# Designing a minibinder for a Nocardia DUF3558 domain-containing protein

The target is a DUF3558 domain-containing protein from Nocardia.

Target sequence: MNRIATSVLAIALTVGLTAGCSPDEEPEATISLSELCIPWNDYLVNELHIDGVTGGTRDPRFKMEKGGSGHRTCTFNWAGSWGIAASLFEDRDSNLPPVERERVRTASANVRTGQGYKQVDGYGYPTWVLDRRPGAKEVSQVEVDVYVNDHIAGFNISQPATQPMTDEQLANTIRFTIALAEKLTR

Starting binder: MSFKEELMKFALKNGDFDDQKKFVKKYFEKRGIELSNEELNKIVFGFMPYFQFYLHYVLPYELA

The predicted pose of the binder on its target:
């Protein structure tokens, strides 16, 4: 309990909080934060059985220069030291000419592949999964990205390595991510 | 180069949460600051949304 520990906590808060102080976004936004966060909270509690979720929602707007509309992120606290987030944002590529859109999509795929994401078939939409459950020591991690109706729907969870998401839970989570994105982007 | 920039550079090469914690731990140890596991978790979790924003909304446009 010294001044050094206080400074580190201030650094962490600055990284997390400054992105959330954006001004008004409603001119082009059609999806409210509650329309995204309430169903996700219900899914976390009822289907993933994460009972420590307090229903906390945050609206940290990551302001993007040029084309930063429609971005929504829900952050959920679980047992203090783990993280859960879900997002839905407009694919910025939607207004690009087809050739340029394809170049950006290819670059995005290359970035994901380089990070260890794998494309997963069978869900009806382009689906990318980062599965860091195997070999996890302290924290298991899963990230899901799905392209639905010119939007990118995302989910990520970091859990104790002793309590990883099961394969059935992962598949159900991908399906829920898609279903909610379809509902909200029609 | 700032801490956030160095962590971003490291994370682009290695997205493993445990390895990012080790990097952060060493970064502050070289500067005389010993971080607890809870503090390390908060830093890496707090960085994660910024990193994912960069991966999805900045880097692909720079590479294309």
């Amino acid at each position: 309990m010294n001044r050094i520990a206080t400074s580190v906590l201030a650094i962490a808060l600055t990284v997390g909080l400054t992105a959330g102080c954006s001004p008004d976004e409603e001119p082009e936004a059609t999806i409210s934060l509650s329309e995204l966060c309430i169903p996700w909270n219900d899914y976390l509690v009822n289907e993933l059985h994460i009972d420590g979720v307090t229903g906390g929602t945050r609206d940290p707007r990551f302001k993007m220069e040029k084309g930063g509309s429609g971005h929504r992120t829900c952050t959920f606290n679980w047992a203090g030291s783990w993280g859960i987030a879900a997002s839905l944002f407009e694919d910025r590529d939607s207004n690009l000419p087809p050739v340029e859109r394809e170049r950006v999509r290819t670059a995005s795929a290359n970035v994901r592949t380089g990070q260890g994401y794998k494309q997963v078939d069978g869900y009806g939409y382009p689906t990318w999964v980062l599965d860091r459950r195997p070999g996890a020591k302290e924290v298991s991690q899963v990230e899901v990205d799905v392209y639905v109706n010119d939007h990118i729907a995302g989910f990520n969870i970091s859990q104790p390595a002793t309590q990883p998401m099961t394969d059935e839970q992962l598949a159900n989570t991908i399906r829920f991510t898609i279903a909610l994105a379809e509902k909200l982007t029609r | 180069m700032s801490f956030k920039e160095e962590l971003m550079k490291f994370a682009l090469k290695n997205g493993d949460f445990d390895d990012q914690k080790k990097f952060v731990k060493k970064y502050f140890e070289k500067r005389g600051i010993e971080l607890s596991n809870e503090e390390l978790n908060k830093i890496v979790f707090g960085f994660m949304p910024y990193f994912q924003f960069y991966l999805h909304y900045v880097l692909p446009y720079e590479l294309a």

Every structure and every effect on binding described here is computed rather than measured.

## Helix 3 and the target's strands

Problem: What does P49I, in the binder's helix 3, do to the starting design?

Solution: Predicted affinity increases, and this variant becomes the current lead. P49 rests against target F62, whereas I49 meets the strand residue A85. The binder shifts, and its Q52 trades a hydrogen bond with target E143 for one with D145. Removing proline may let the helix settle better against the strands.

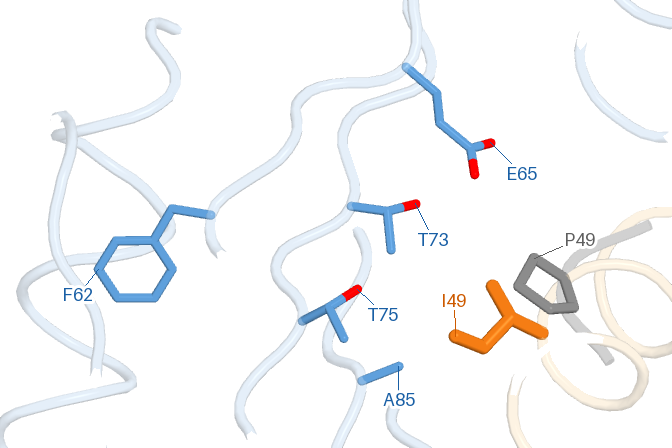
Binder P49I, with the old side chain gray, the new one orange, and target residues including F62 and A85 blue. Throughout, dashed lines are the polar contacts of just the one model drawn; the text goes by what most predictions agree on, which may be fewer bonds.

Problem: What follows from Q52R in helix 3, with the loop substitutions E34Y and A64Y?

Solution: The trio is predicted to stabilize the complex and is kept. R52 replaces glutamine's hydrogen bond to target D145 with a salt bridge, hydrogen-bonds to S87 and the V144 backbone, and lies against G154 and F155. Binder Y64 adds target E100 to alanine's contacts with R103 and V104, while position 34 loses its backbone bond to target R3. Arginine's reach and charge plausibly help, though this round cannot apportion credit.

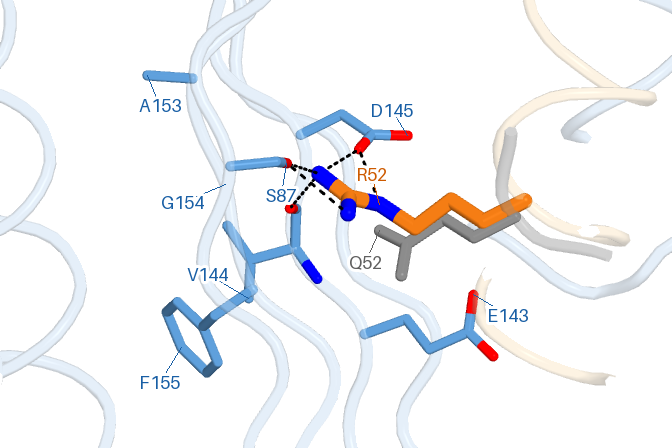
Binder Q52R among target S87, V144, D145, G154 and F155.

Problem: How does the binder fare with two tyrosines, G15Y in its first loop and H56Y in helix 3?

Solution: Predicted affinity decreases sharply, so neither stays. Y15 touches target Q115, L130 and E143 but loses glycine's backbone hydrogen bond to R132. Binder Y56 retains histidine's bonds to target R112 and D145 and adds one to Y117. The binder moves, perhaps to accommodate the larger rings.

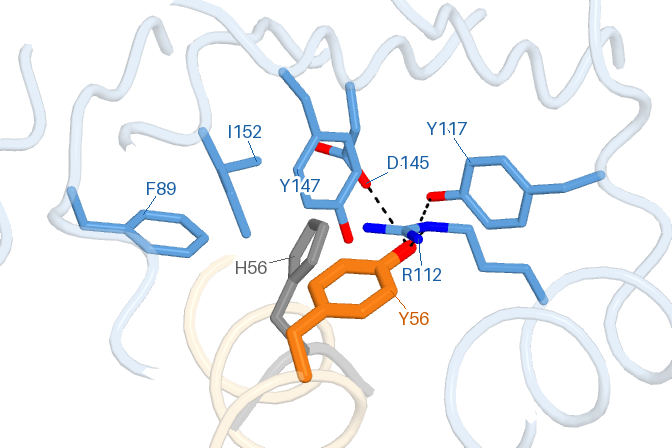
Binder H56Y beside target R112, Y117 and D145.

## Along helix 3 and its flanking loops

Problem: What happens when the loop substitution I33V joins N41E and F47Y in helix 3?

Solution: The set is predicted to destabilize the complex greatly and is dropped. In the current lead, N41 hydrogen-bonds to target S81 and touches W82, binder I33 grazes target I4, and binder F47 has no consistent partner. The variant cannot be placed reliably on the target, so its contacts offer no explanation.

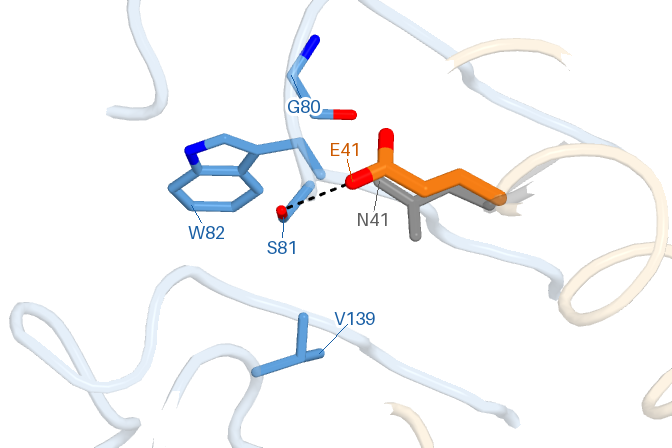
Binder N41E near target G80, S81 and W82.

Problem: What is the effect of M48F in helix 3 with Y64A at the binder's C-terminus?

Solution: Predicted affinity decreases, and the current lead stands. F48 touches target Q141, as methionine does. Binder A64 still meets target R103 and V104 but not E100, and binder R52 loses target F155. The smaller terminal side chain may cover too little of the target's helix, although M48F could also contribute.

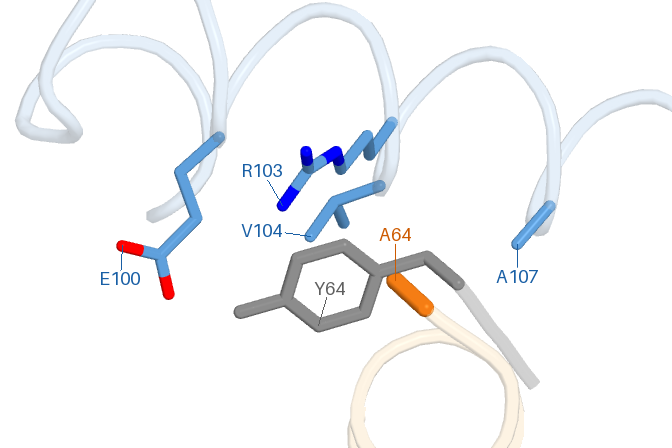
Binder Y64A beside target E100, R103 and V104.

Problem: How do M48Q and Y61L, both in helix 3, affect the complex?

Solution: They are predicted to destabilize it strongly and are discarded. Q48 turns methionine's packing against target Q141 into a hydrogen bond. Binder Y61 lies against target R92 and V104, but leucine only brushes R92, and binder L55 loses target V111. Leucine may be too short to replace the ring.

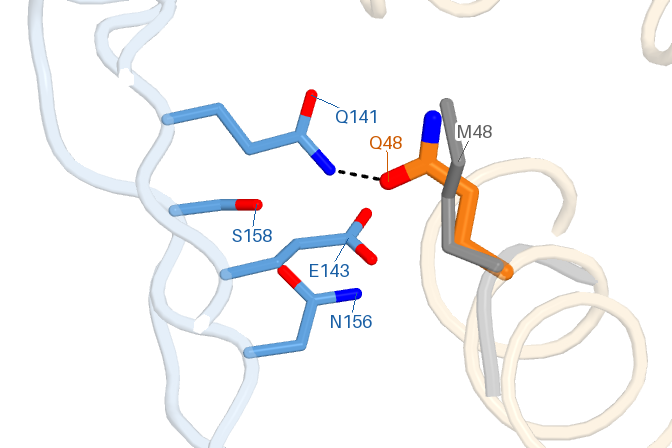
Binder M48Q with target Q141, E143, N156 and S158.

Problem: What comes of F53Y and L59M, also in helix 3?

Solution: The pair decreases predicted affinity and is set aside. F53 contacts target A19 and M64, while tyrosine keeps only M64. Binder M59 meets target V111 just as leucine does, and binder R52 loses target F155. The added hydroxyl may suit its nonpolar surroundings poorly, but its effect is not isolated.

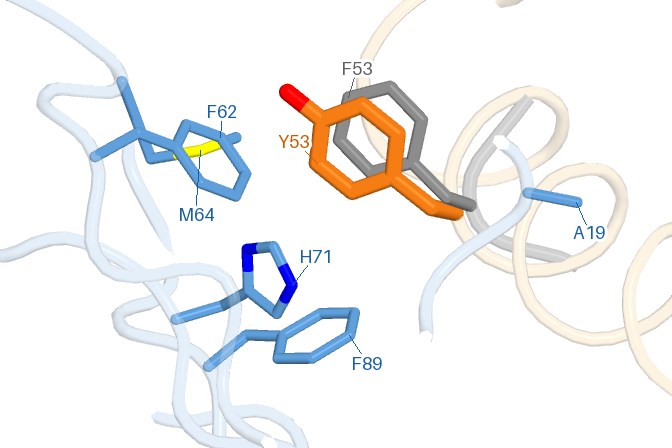
Binder F53Y near target A19, M64 and F89.

Problem: What does F53P do on its own?

Solution: It is predicted to destabilize the complex, so F53 stays. Proline exchanges target A19 and M64 for F89, and binder R52 gains a salt bridge to target E143. Both replacements at position 53 lose target A19, suggesting that phenylalanine fits this patch better. Proline may also strain the helix.

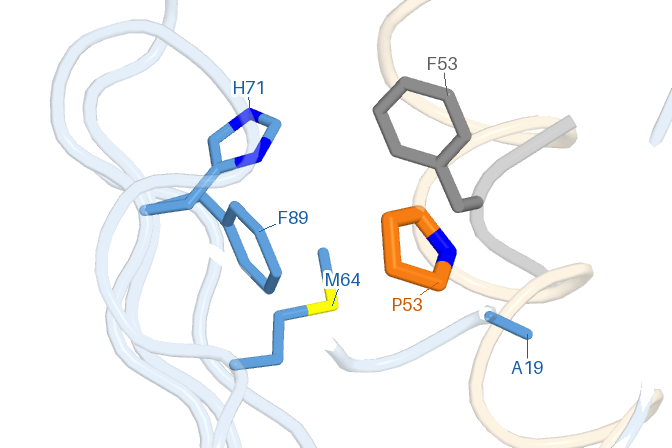
Binder F53P with target A19, M64, H71 and F89.

## Around the target's P134–E138 loop

Problem: What results from D16Y in the binder's first loop and N41L in helix 3?

Solution: Predicted affinity increases, and both enter the current lead. D16 only skims target R132, whereas Y16 lies against R132 and A136 and hydrogen-bonds to the P134 backbone. Binder L41 touches target S81 without asparagine's hydrogen bond. Binder D18 also gains contacts with target K137 and V139, so a closer fit around this loop may explain the result.

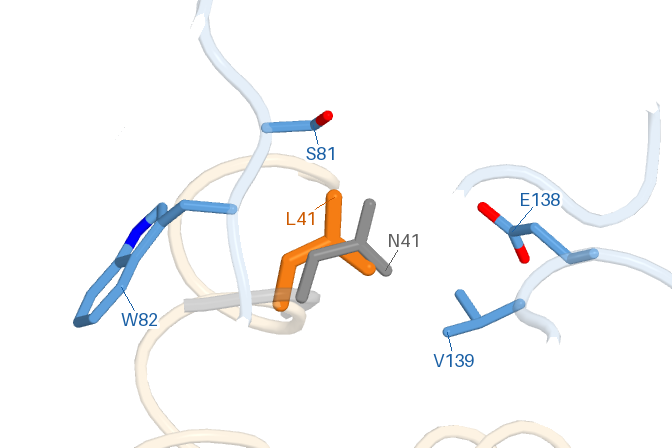
Binder N41L near target S81, W82 and E138.

Problem: How does the loop substitution G15D fare alongside E38R and M48W in helix 3?

Solution: A large decrease in predicted affinity rules the set out. D15 forms a salt bridge with target R132 in place of glycine's backbone bond. Binder R38 reaches target S81, where glutamate only grazes G80, and binder W48 spreads beyond target Q141 to L130 and E143. Binder L55 loses target V111. The added bulk may disturb the existing fit despite making more contacts.

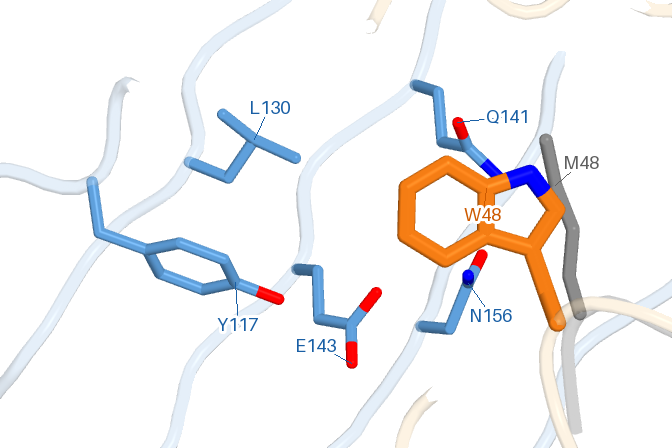
Binder M48W beside target L130, Q141 and E143.

Problem: What do K9E in helix 1 and F17Q in helix 2 do together?

Solution: They are predicted to stabilize the complex and are carried forward. Position 9 has no lasting target contact in either form. Binder Q17 keeps phenylalanine's contact with target V139, adds Q141 and hydrogen-bonds to S158, while binder M48 leaves target Q141. An amide seems suited to this partly polar patch, though K9E could act indirectly.

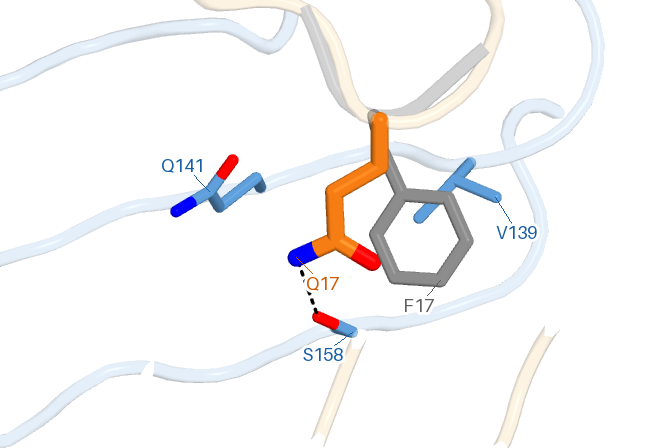
Binder F17Q with target V139, Q141 and S158.

Problem: What happens with G15A in the first loop and D18P in helix 2?

Solution: Predicted affinity decreases steeply, leaving the current lead in place. The backbone bond at position 15 moves from target R132 to Q141. Binder P18 touches target W82, E138 and V139 but lacks aspartate's hydrogen bonds to the K137–V139 backbone. The binder shifts, and its Y16 loses target P134 and A136, suggesting that these neighbouring contacts depend on one another.

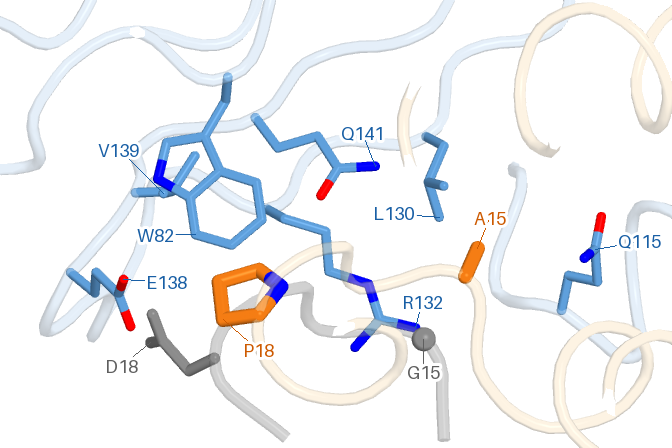
Binder D18P and G15A with target W82, R132, E138, V139 and Q141.

## The target's G83–R92 stretch

Problem: What does the single substitution F45L in helix 3 do?

Solution: It is predicted to destabilize the complex severely and is not kept. F45 rests on target T75, G83, I84 and S158, whereas leucine scarcely reaches S81 and S158. Hydrophobicity alone appears insufficient here, probably because a broad, flat ring covers the strand surface around glycine better.

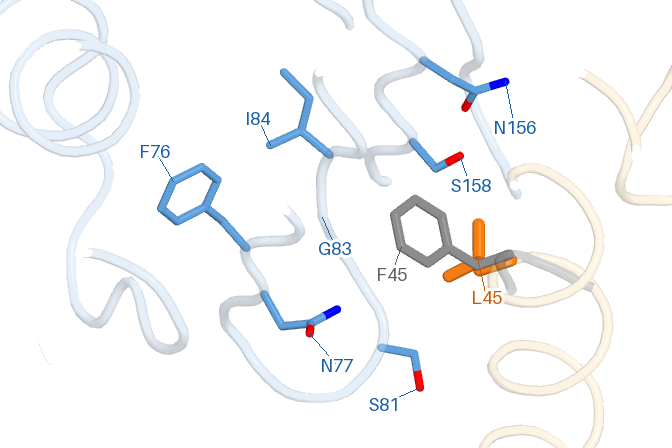
Binder F45L near target S81, G83, I84 and S158.

Problem: What about F45M, paired with K21M in helix 2?

Solution: Predicted affinity again decreases greatly, and both are dropped. M45 keeps target G83 and I84 and adds A85, but loses T75 and S158. Binder M21 forfeits lysine's salt bridge to target E138, and the binder changes position. The missing ring, the missing charge or both could be responsible.

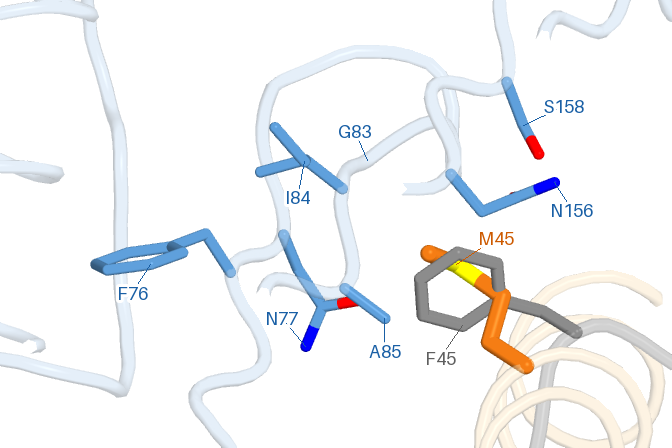
Binder F45M beside target G83, I84, A85 and S158.

Problem: How does the complex respond to G15Q in the binder's first loop and Y57W in helix 3?

Solution: This round is predicted to destabilize it, so neither substitution is adopted. Q15 hydrogen-bonds to the backbone of target G114 and Q115 but loses glycine's bond to R132. Binder W57 still lies against target F89 and R92, yet lacks tyrosine's hydrogen bonds to E90 and R92. Lost polar contacts at either site may outweigh the new ones.

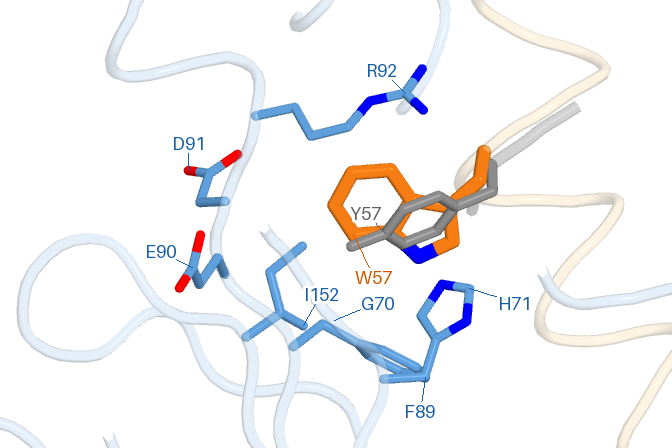
Binder Y57W with target F89, E90 and R92.

## The whole interface

The best design carries K9E, D16Y, F17Q, E34Y, N41L, P49I, Q52R and A64Y. Its predicted affinity is far higher than that of the starting binder, and its interface is modelled with confidence.

Final binder: MSFKEELMEFALKNGYQDDQKKFVKKYFEKRGIYLSNEELLKIVFGFMIYFRFYLHYVLPYELY

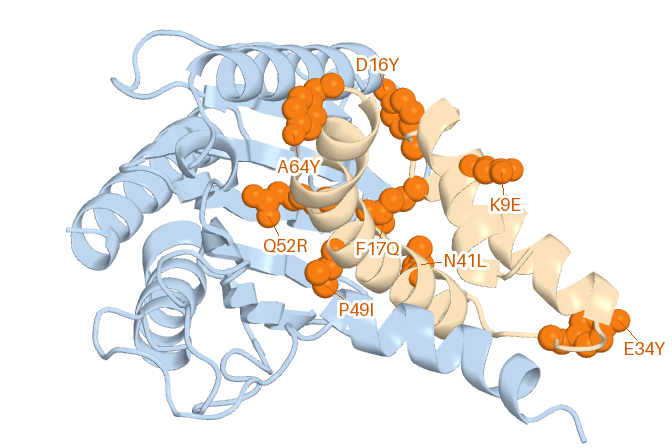
The final complex, with the target pale blue, the binder pale orange and side chains that differ from the start as orange spheres.

The predictions favor a binder whose helix 3 lays nonpolar side chains across the target. Single substitutions give the clearest evidence, supporting phenylalanine over leucine at 45, isoleucine over proline at 49 and phenylalanine over proline at 53.

Grouped substitutions suggest the rest. They favor a long, positive R52 facing target D145, with binder H56 alongside, and tyrosines at 57, 61 and 64 against the target's R92 and V104 region. Around the target's P134–E138 loop, they favor the binder's aromatic Y16, hydrogen-bonding Q17 and D18, and positive K21.

The predictions argue against shrinking the rings at binder positions 45, 61 and 64, or placing proline at 18, 49 or 53. Every variant replacing binder G15 or M48 also fares worse, though always alongside other changes. Each G15 replacement loses the backbone bond to target R132, so preserving that bond looks safer than adding bulk for extra contacts.